# Mutational analysis of a minibinder against a DZANK-type domain-containing protein

The target was a DZANK-type domain-containing protein from Deinococci.

Target sequence: MNHDLNWRGAANRREQDFSPLTYRLCPRCLRAVPGHSPEHYCVNDGTKLLSACPVCQAAILSPYALFCAGCGHPFSAAP

Starting binder sequence: GSGLSPEEVRRELRRIAANPNITVQEMKRAFLRLIEESGIKSPKLLLELNEFMERLAEEVDIRRRAAAAQ

Modelled complex:
Amino acid sequence: MNHDLNWRGAANRREQDFSPLTYRLCPRCLRAVPGHSPEHYCVNDGTKLLSACPVCQAAILSPYALFCAGCGHPFSAAP
Amino acid sequence: GSGLSPEEVRRELRRIAANPNITVQEMKRAFLRLIEESGIKSPKLLLELNEFMERLAEEVDIRRRAAAAQ
Repeated sequence: MNHDLNWRGAANRREQDFSPLTYRLCPRCLRAVPGHSPEHYCVNDGTKLLSACPVCQAAILSPYALFCAGCGHPFSAAP
Repeated sequence: GSGLSPEEVRRELRRIAANPNITVQEMKRAFLRLIEESGIKSPKLLLELNEFMERLAEEVDIRRRAAAAQ
């Protein structure tokens, strides 16, 4: 058994554990999912989920945010 | 239609959040409707109101999780 495999596995987990949580947001129904979710399209309406502000590309760091904290752009599609 | 002040928007959001059956999704929709009715365009005011909304939505989420655990 190679000594390297055990050591590298432990180190990699620590880096992943410290990554900030991000979210994806449906601009139609406003549903948020964690960024690590396998969902890339909203299960309710099929809309592609936003993973970042479409204007300034800032990540979405809150499941409750409706406006980009970086530039104020609304995440919702206009009615 | 008539505009709403930021204070009136905050008051309405508190009233909506006090409903024990409200969902976060319903709060998000109500917030966007209130912003539209208010006519508020200032990015500073919109971000301040959004921060207020985020705190209320977190409280609603905590309350609903507690209710679901019963």

All structures and outcomes reported here were computed, and none was measured experimentally.

## 1. N50L

Binder N50, in helix 3, hydrogen-bonded to the backbone of target L66 and lay against F67. With leucine in its place, predicted affinity was lower, and the starting design remained the running best. The variant could not be placed reliably on the target. Leucine is similar in size but has no amide, so the lost hydrogen bond was a likely cause.

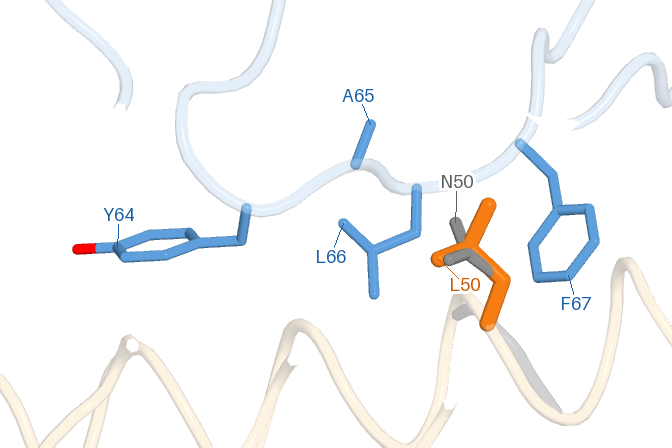
N50L overlaid on the earlier design's pose, with the old side chain gray, the new one orange and target Y64, A65, L66 and F67 blue. Dashes in these pictures mark polar contacts in a single prediction; the description keeps to bonds found in a majority of the models.

## 2. E54M

Methionine replaced binder E54, a helix 3 residue touching target Y64 and A65. The mutation was computed to be favorable, and the variant became the running best. M54 kept both contacts and also reached target S62, although this small difference did not clearly explain the gain.

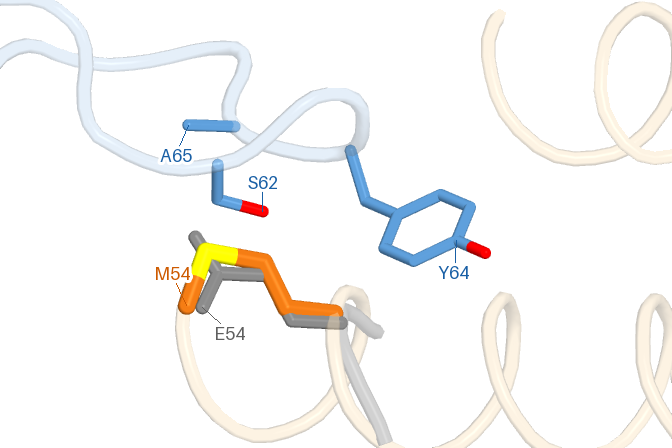
E54M beside target S62, Y64 and A65.

## 3. Q25W and E58G

This variant changed binder Q25, in helix 2, which hydrogen-bonded to the backbone of target C29, and binder E58, in helix 3, which rested against target Y64. It was predicted to bind much more weakly and was dropped. No dependable binding geometry emerged. Tryptophan may have disrupted the hydrogen bond, or glycine may have loosened helix 3, but the effects could not be separated.

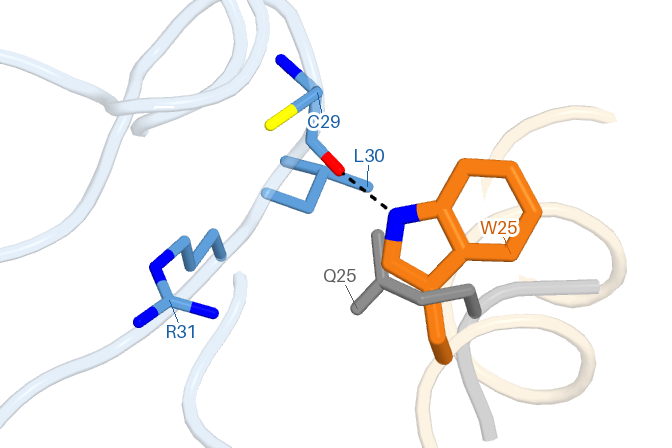
Q25W near target C29, L30 and R31.

## 4. K28A

K28A shortened a binder lysine in helix 2 that hydrogen-bonded to the backbones of target L30 and P63 and lay along L30 and L66. The variant greatly underperformed the running best in silico, and its position on the target was uncertain. Alanine lacks both the amino group that binds backbone carbonyls and the long stem that covers leucines, which probably accounted for the loss.

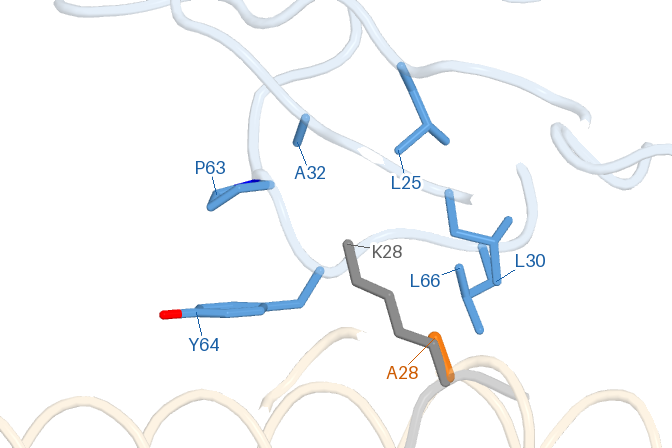
K28A among target residues including L30, P63, Y64 and L66.

## 5. L47I

Binder L47, which met target A69 and G72 from helix 3, was changed to isoleucine. Predicted affinity was much higher, and L47I joined E54M in the running best. I47 retained both contacts and added target C71. Branching closer to the backbone may have given a snugger fit against this loop of small residues.

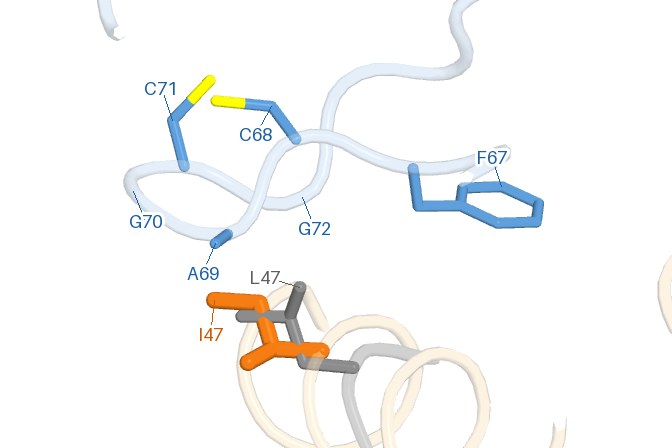
L47I against the target segment from F67 to G72.

## 6. N50M and E58F

Methionine replaced binder N50, which now hydrogen-bonded to the backbones of both target L66 and F67, while phenylalanine replaced binder E58 beside target Y64. The pair was computed to be strongly unfavorable and was not retained. The modelled complex was too uncertain to assign contacts. Loss of the hydrogen bonds was a plausible cause, though this variant alone could not exclude E58F.

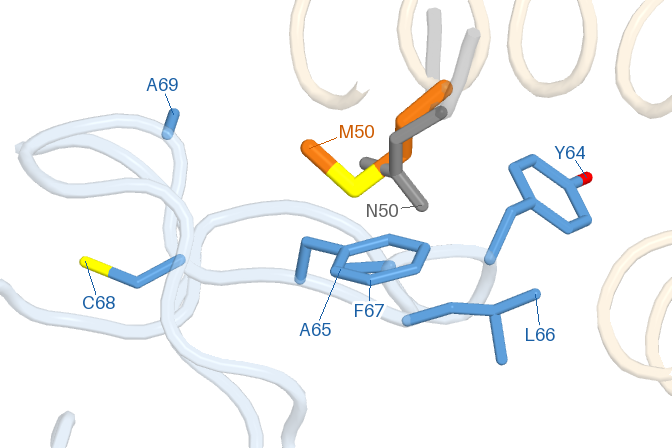
N50M alongside target Y64 through A69.

## 7. N50M

N50M was next made alone, exchanging the binder amide that engaged target L66 and F67 for a thioether. This variant was predicted to bind far more weakly than the running best and had no reliable placement. N50M was therefore sufficient for a large loss without E58F, probably because methionine cannot reproduce the amide's hydrogen bonds.

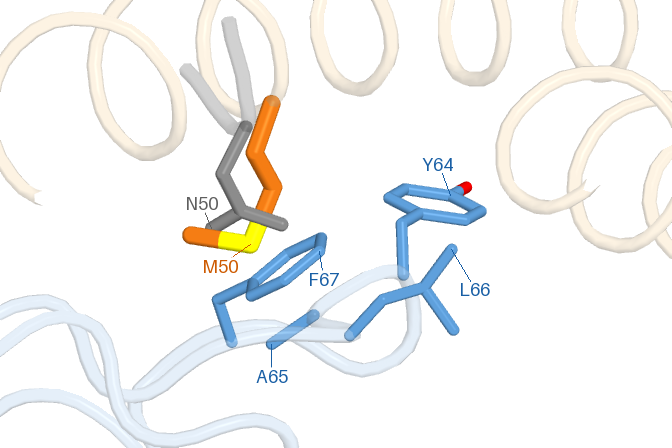
N50M with target Y64, A65, L66 and F67.

## 8. K28I and N50Q

Binder K28, hydrogen-bonded to target L30 and P63, became isoleucine, and binder N50, hydrogen-bonded to target L66 and F67, became glutamine. Together the mutations were expected to hurt binding severely, and neither was kept. No trustworthy arrangement was obtained. Isoleucine has no polar group, and the longer glutamine may have misplaced its amide, but either mutation could have been responsible.

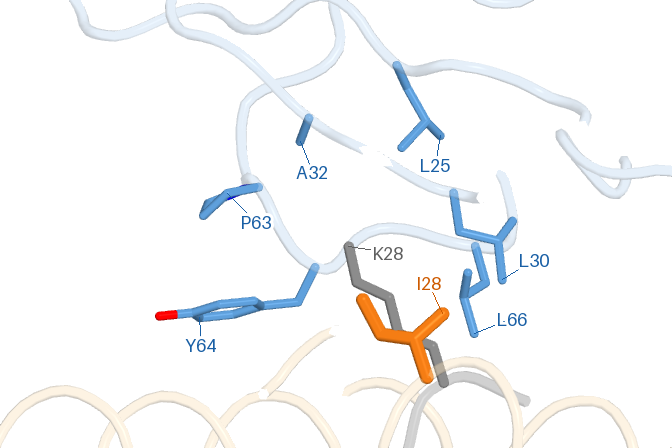
K28I facing target residues including L30, P63 and L66.

## 9. S2P and M27F

Proline replaced binder S2, in a loop, and phenylalanine replaced binder M27, in helix 2. Neither original residue touched the target consistently. The variant outperformed the running best in silico, and both mutations were carried forward. The new residues also made no persistent contact, but binder M53 now met target L66. An indirect effect on helix packing was possible, although neither mutation could be credited individually.

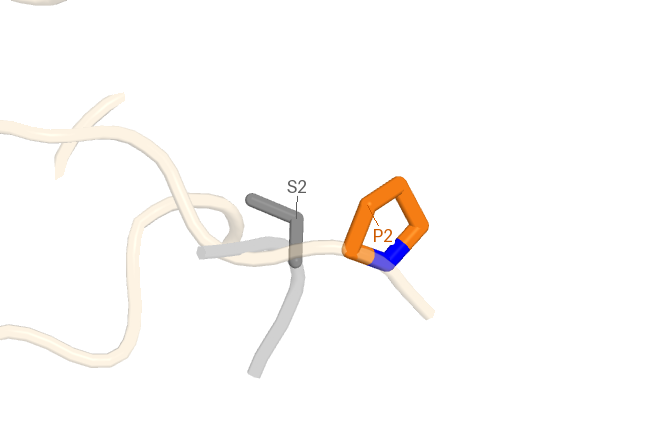
S2P, with no target residue near enough to be drawn.

## 10. M54E

M54E restored the original glutamate at a binder position contacting target Y64 and A65. Predicted affinity was essentially unchanged, so the running best kept M54. E54 touched target S62, Y64 and A65. The earlier advantage of methionine may have depended on the surrounding binder sequence, and contact with S62 did not track the outcome.

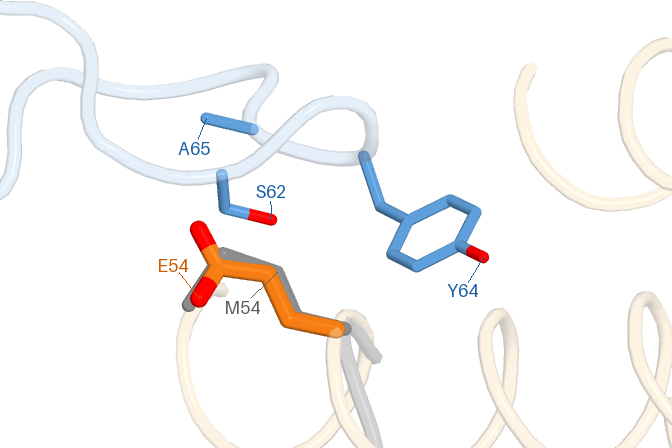
M54E next to target S62, Y64 and A65.

## 11. L32Q and M54V

Binder L32, in helix 2, sat against target L30, L66, F67 and S76, and binder M54 against target Y64 and A65. Changing them to glutamine and valine, respectively, was computed to be unfavorable, leaving the running best in place. Q32 kept target L30, reached P79 and hydrogen-bonded to S76, but lost L66 and F67. V54 touched target S62, Y64 and A65. Reduced hydrophobic packing at position 32 seemed the likelier cause, but it was not isolated.

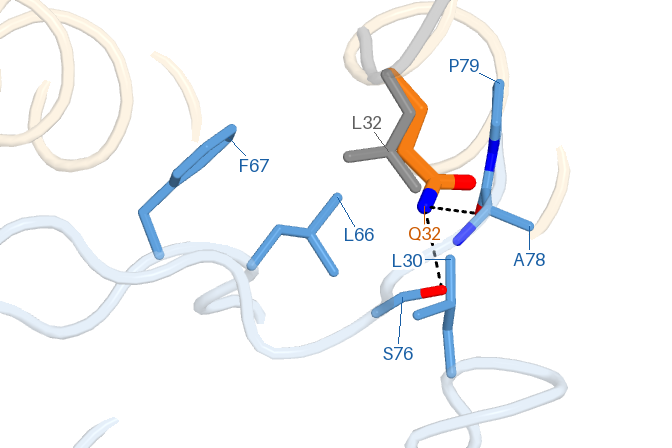
L32Q amid target L30, L66, F67, S76, A78 and P79.

## 12. N50V

Valine was substituted for binder N50, the hydrogen-bonding partner of target L66 and F67. Predicted affinity was far lower, and the mutation was discarded. No well-defined complex was found. Like leucine and methionine, valine presumably left the target backbone without a polar partner, and it is also a poor helix former.

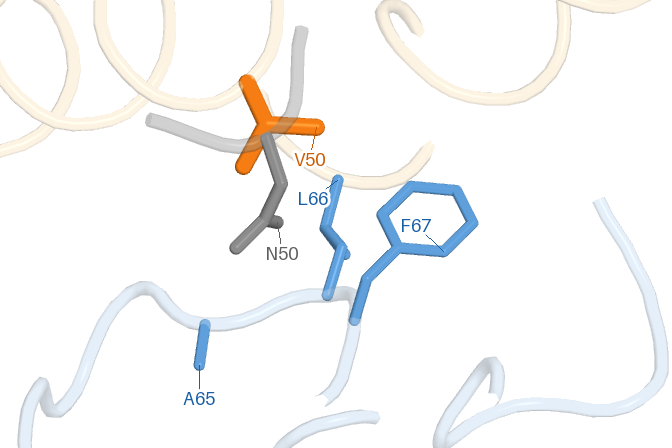
N50V near target A65, L66 and F67.

## 13. I35E

Binder I35, which leaned on target F67 from helix 2, was mutated to glutamate. The variant underperformed by a wide margin in silico and was set aside. Its contacts could not be established with confidence. A carboxylate is costly to remove from water, and the phenyl ring of target F67 probably offered little in return.

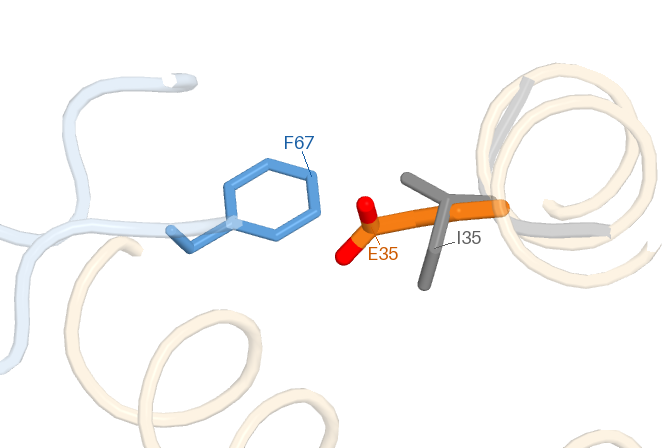
I35E overlaid on the earlier design's pose, beside target F67.

## 14. F31I

F31I replaced an aromatic residue in binder helix 2 that contacted target L66 and F67. The mutation was expected to hurt binding greatly and was not adopted. I31 reached only L66. Binder L32 also lost target L66, and binder M53 shifted from target L66 to F67. The large ring thus appeared both to span the two target residues and to organize the neighboring side chains.

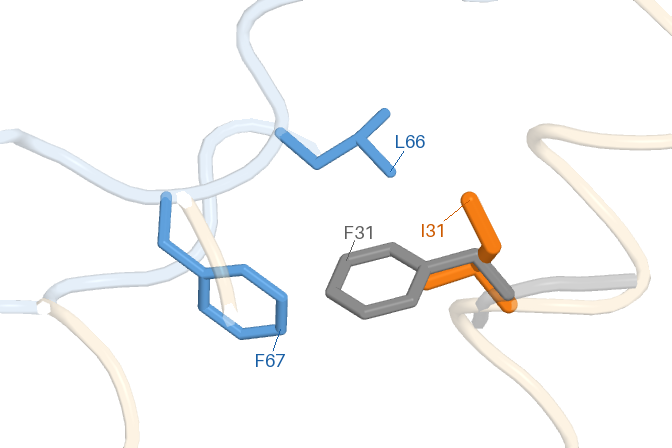
F31I opposite target L66 and F67.

## 15. M53Q

Binder M53, in helix 3 and in contact with target L66, was changed to glutamine. The mutation was computed to be roughly neutral, and M53 was retained. Q53 gave up the L66 contact and hydrogen-bonded to the backbone of target Y64, so the two changes may have offset each other.

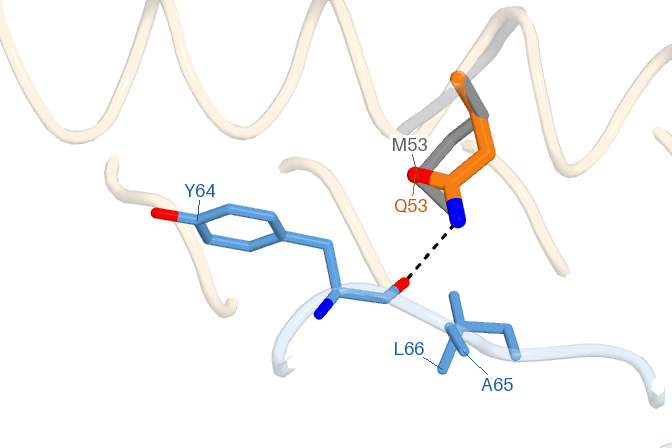
M53Q by target Y64, A65 and L66.

## 16. L32H

Histidine took the place of binder L32, which touched target L30, L66, F67 and S76. The variant was predicted to bind much more weakly, and the running best stood. H32 hydrogen-bonded to target S76 and met A78 and P79, but lost L30, L66 and F67. The new polar bond apparently could not compensate for leaving this hydrophobic cluster.

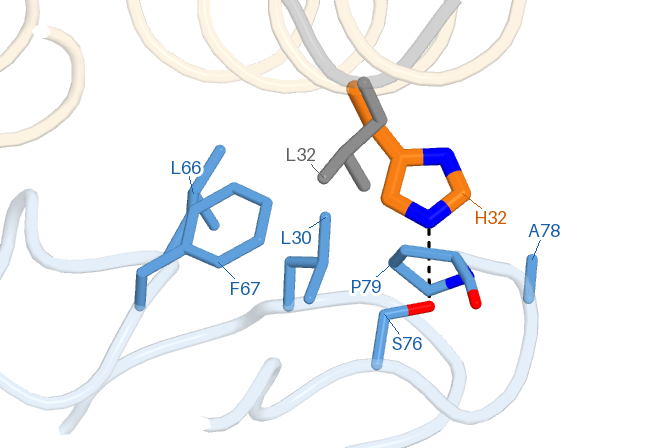
L32H with target L30, L66, F67, S76, A78 and P79.

## Final design and interface preferences

The best design overall was variant 9, which carried S2P, M27F, L47I and E54M. It was predicted to bind far more tightly than the starting design, and its interface was modelled with confidence.

Final binder sequence: GPGLSPEEVRRELRRIAANPNITVQEFKRAFLRLIEESGIKSPKLLIELNEFMMRLAEEVDIRRRAAAAQ

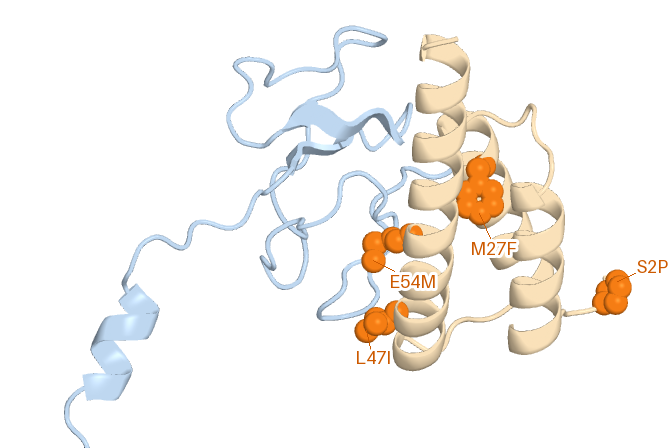
The final complex, with the target pale blue, the binder pale orange and side chains that differ from the start as orange spheres.

The predictions favored a binder that covered the target's L30, L66 and F67 with nonpolar side chains: an aromatic ring at binder position 31, leucine at 32 and isoleucine at 35. Against target A69, C71 and G72, isoleucine was strongly preferred to leucine at binder position 47. Hydrogen bonds to the target's backbone also appeared central, calling for lysine at binder position 28 and asparagine at 50.

Binder positions 53 and 54 were more permissive, accepting glutamine and glutamate, respectively, in place of methionine. Binder V24, A57, E58 and D61 surrounded target Y64, and binder Q25 bonded to target C29, but none was tested alone. The predictions argued against nonpolar replacements for binder K28 or N50, polar or charged residues at 32 or 35, and a smaller aliphatic side chain at 31.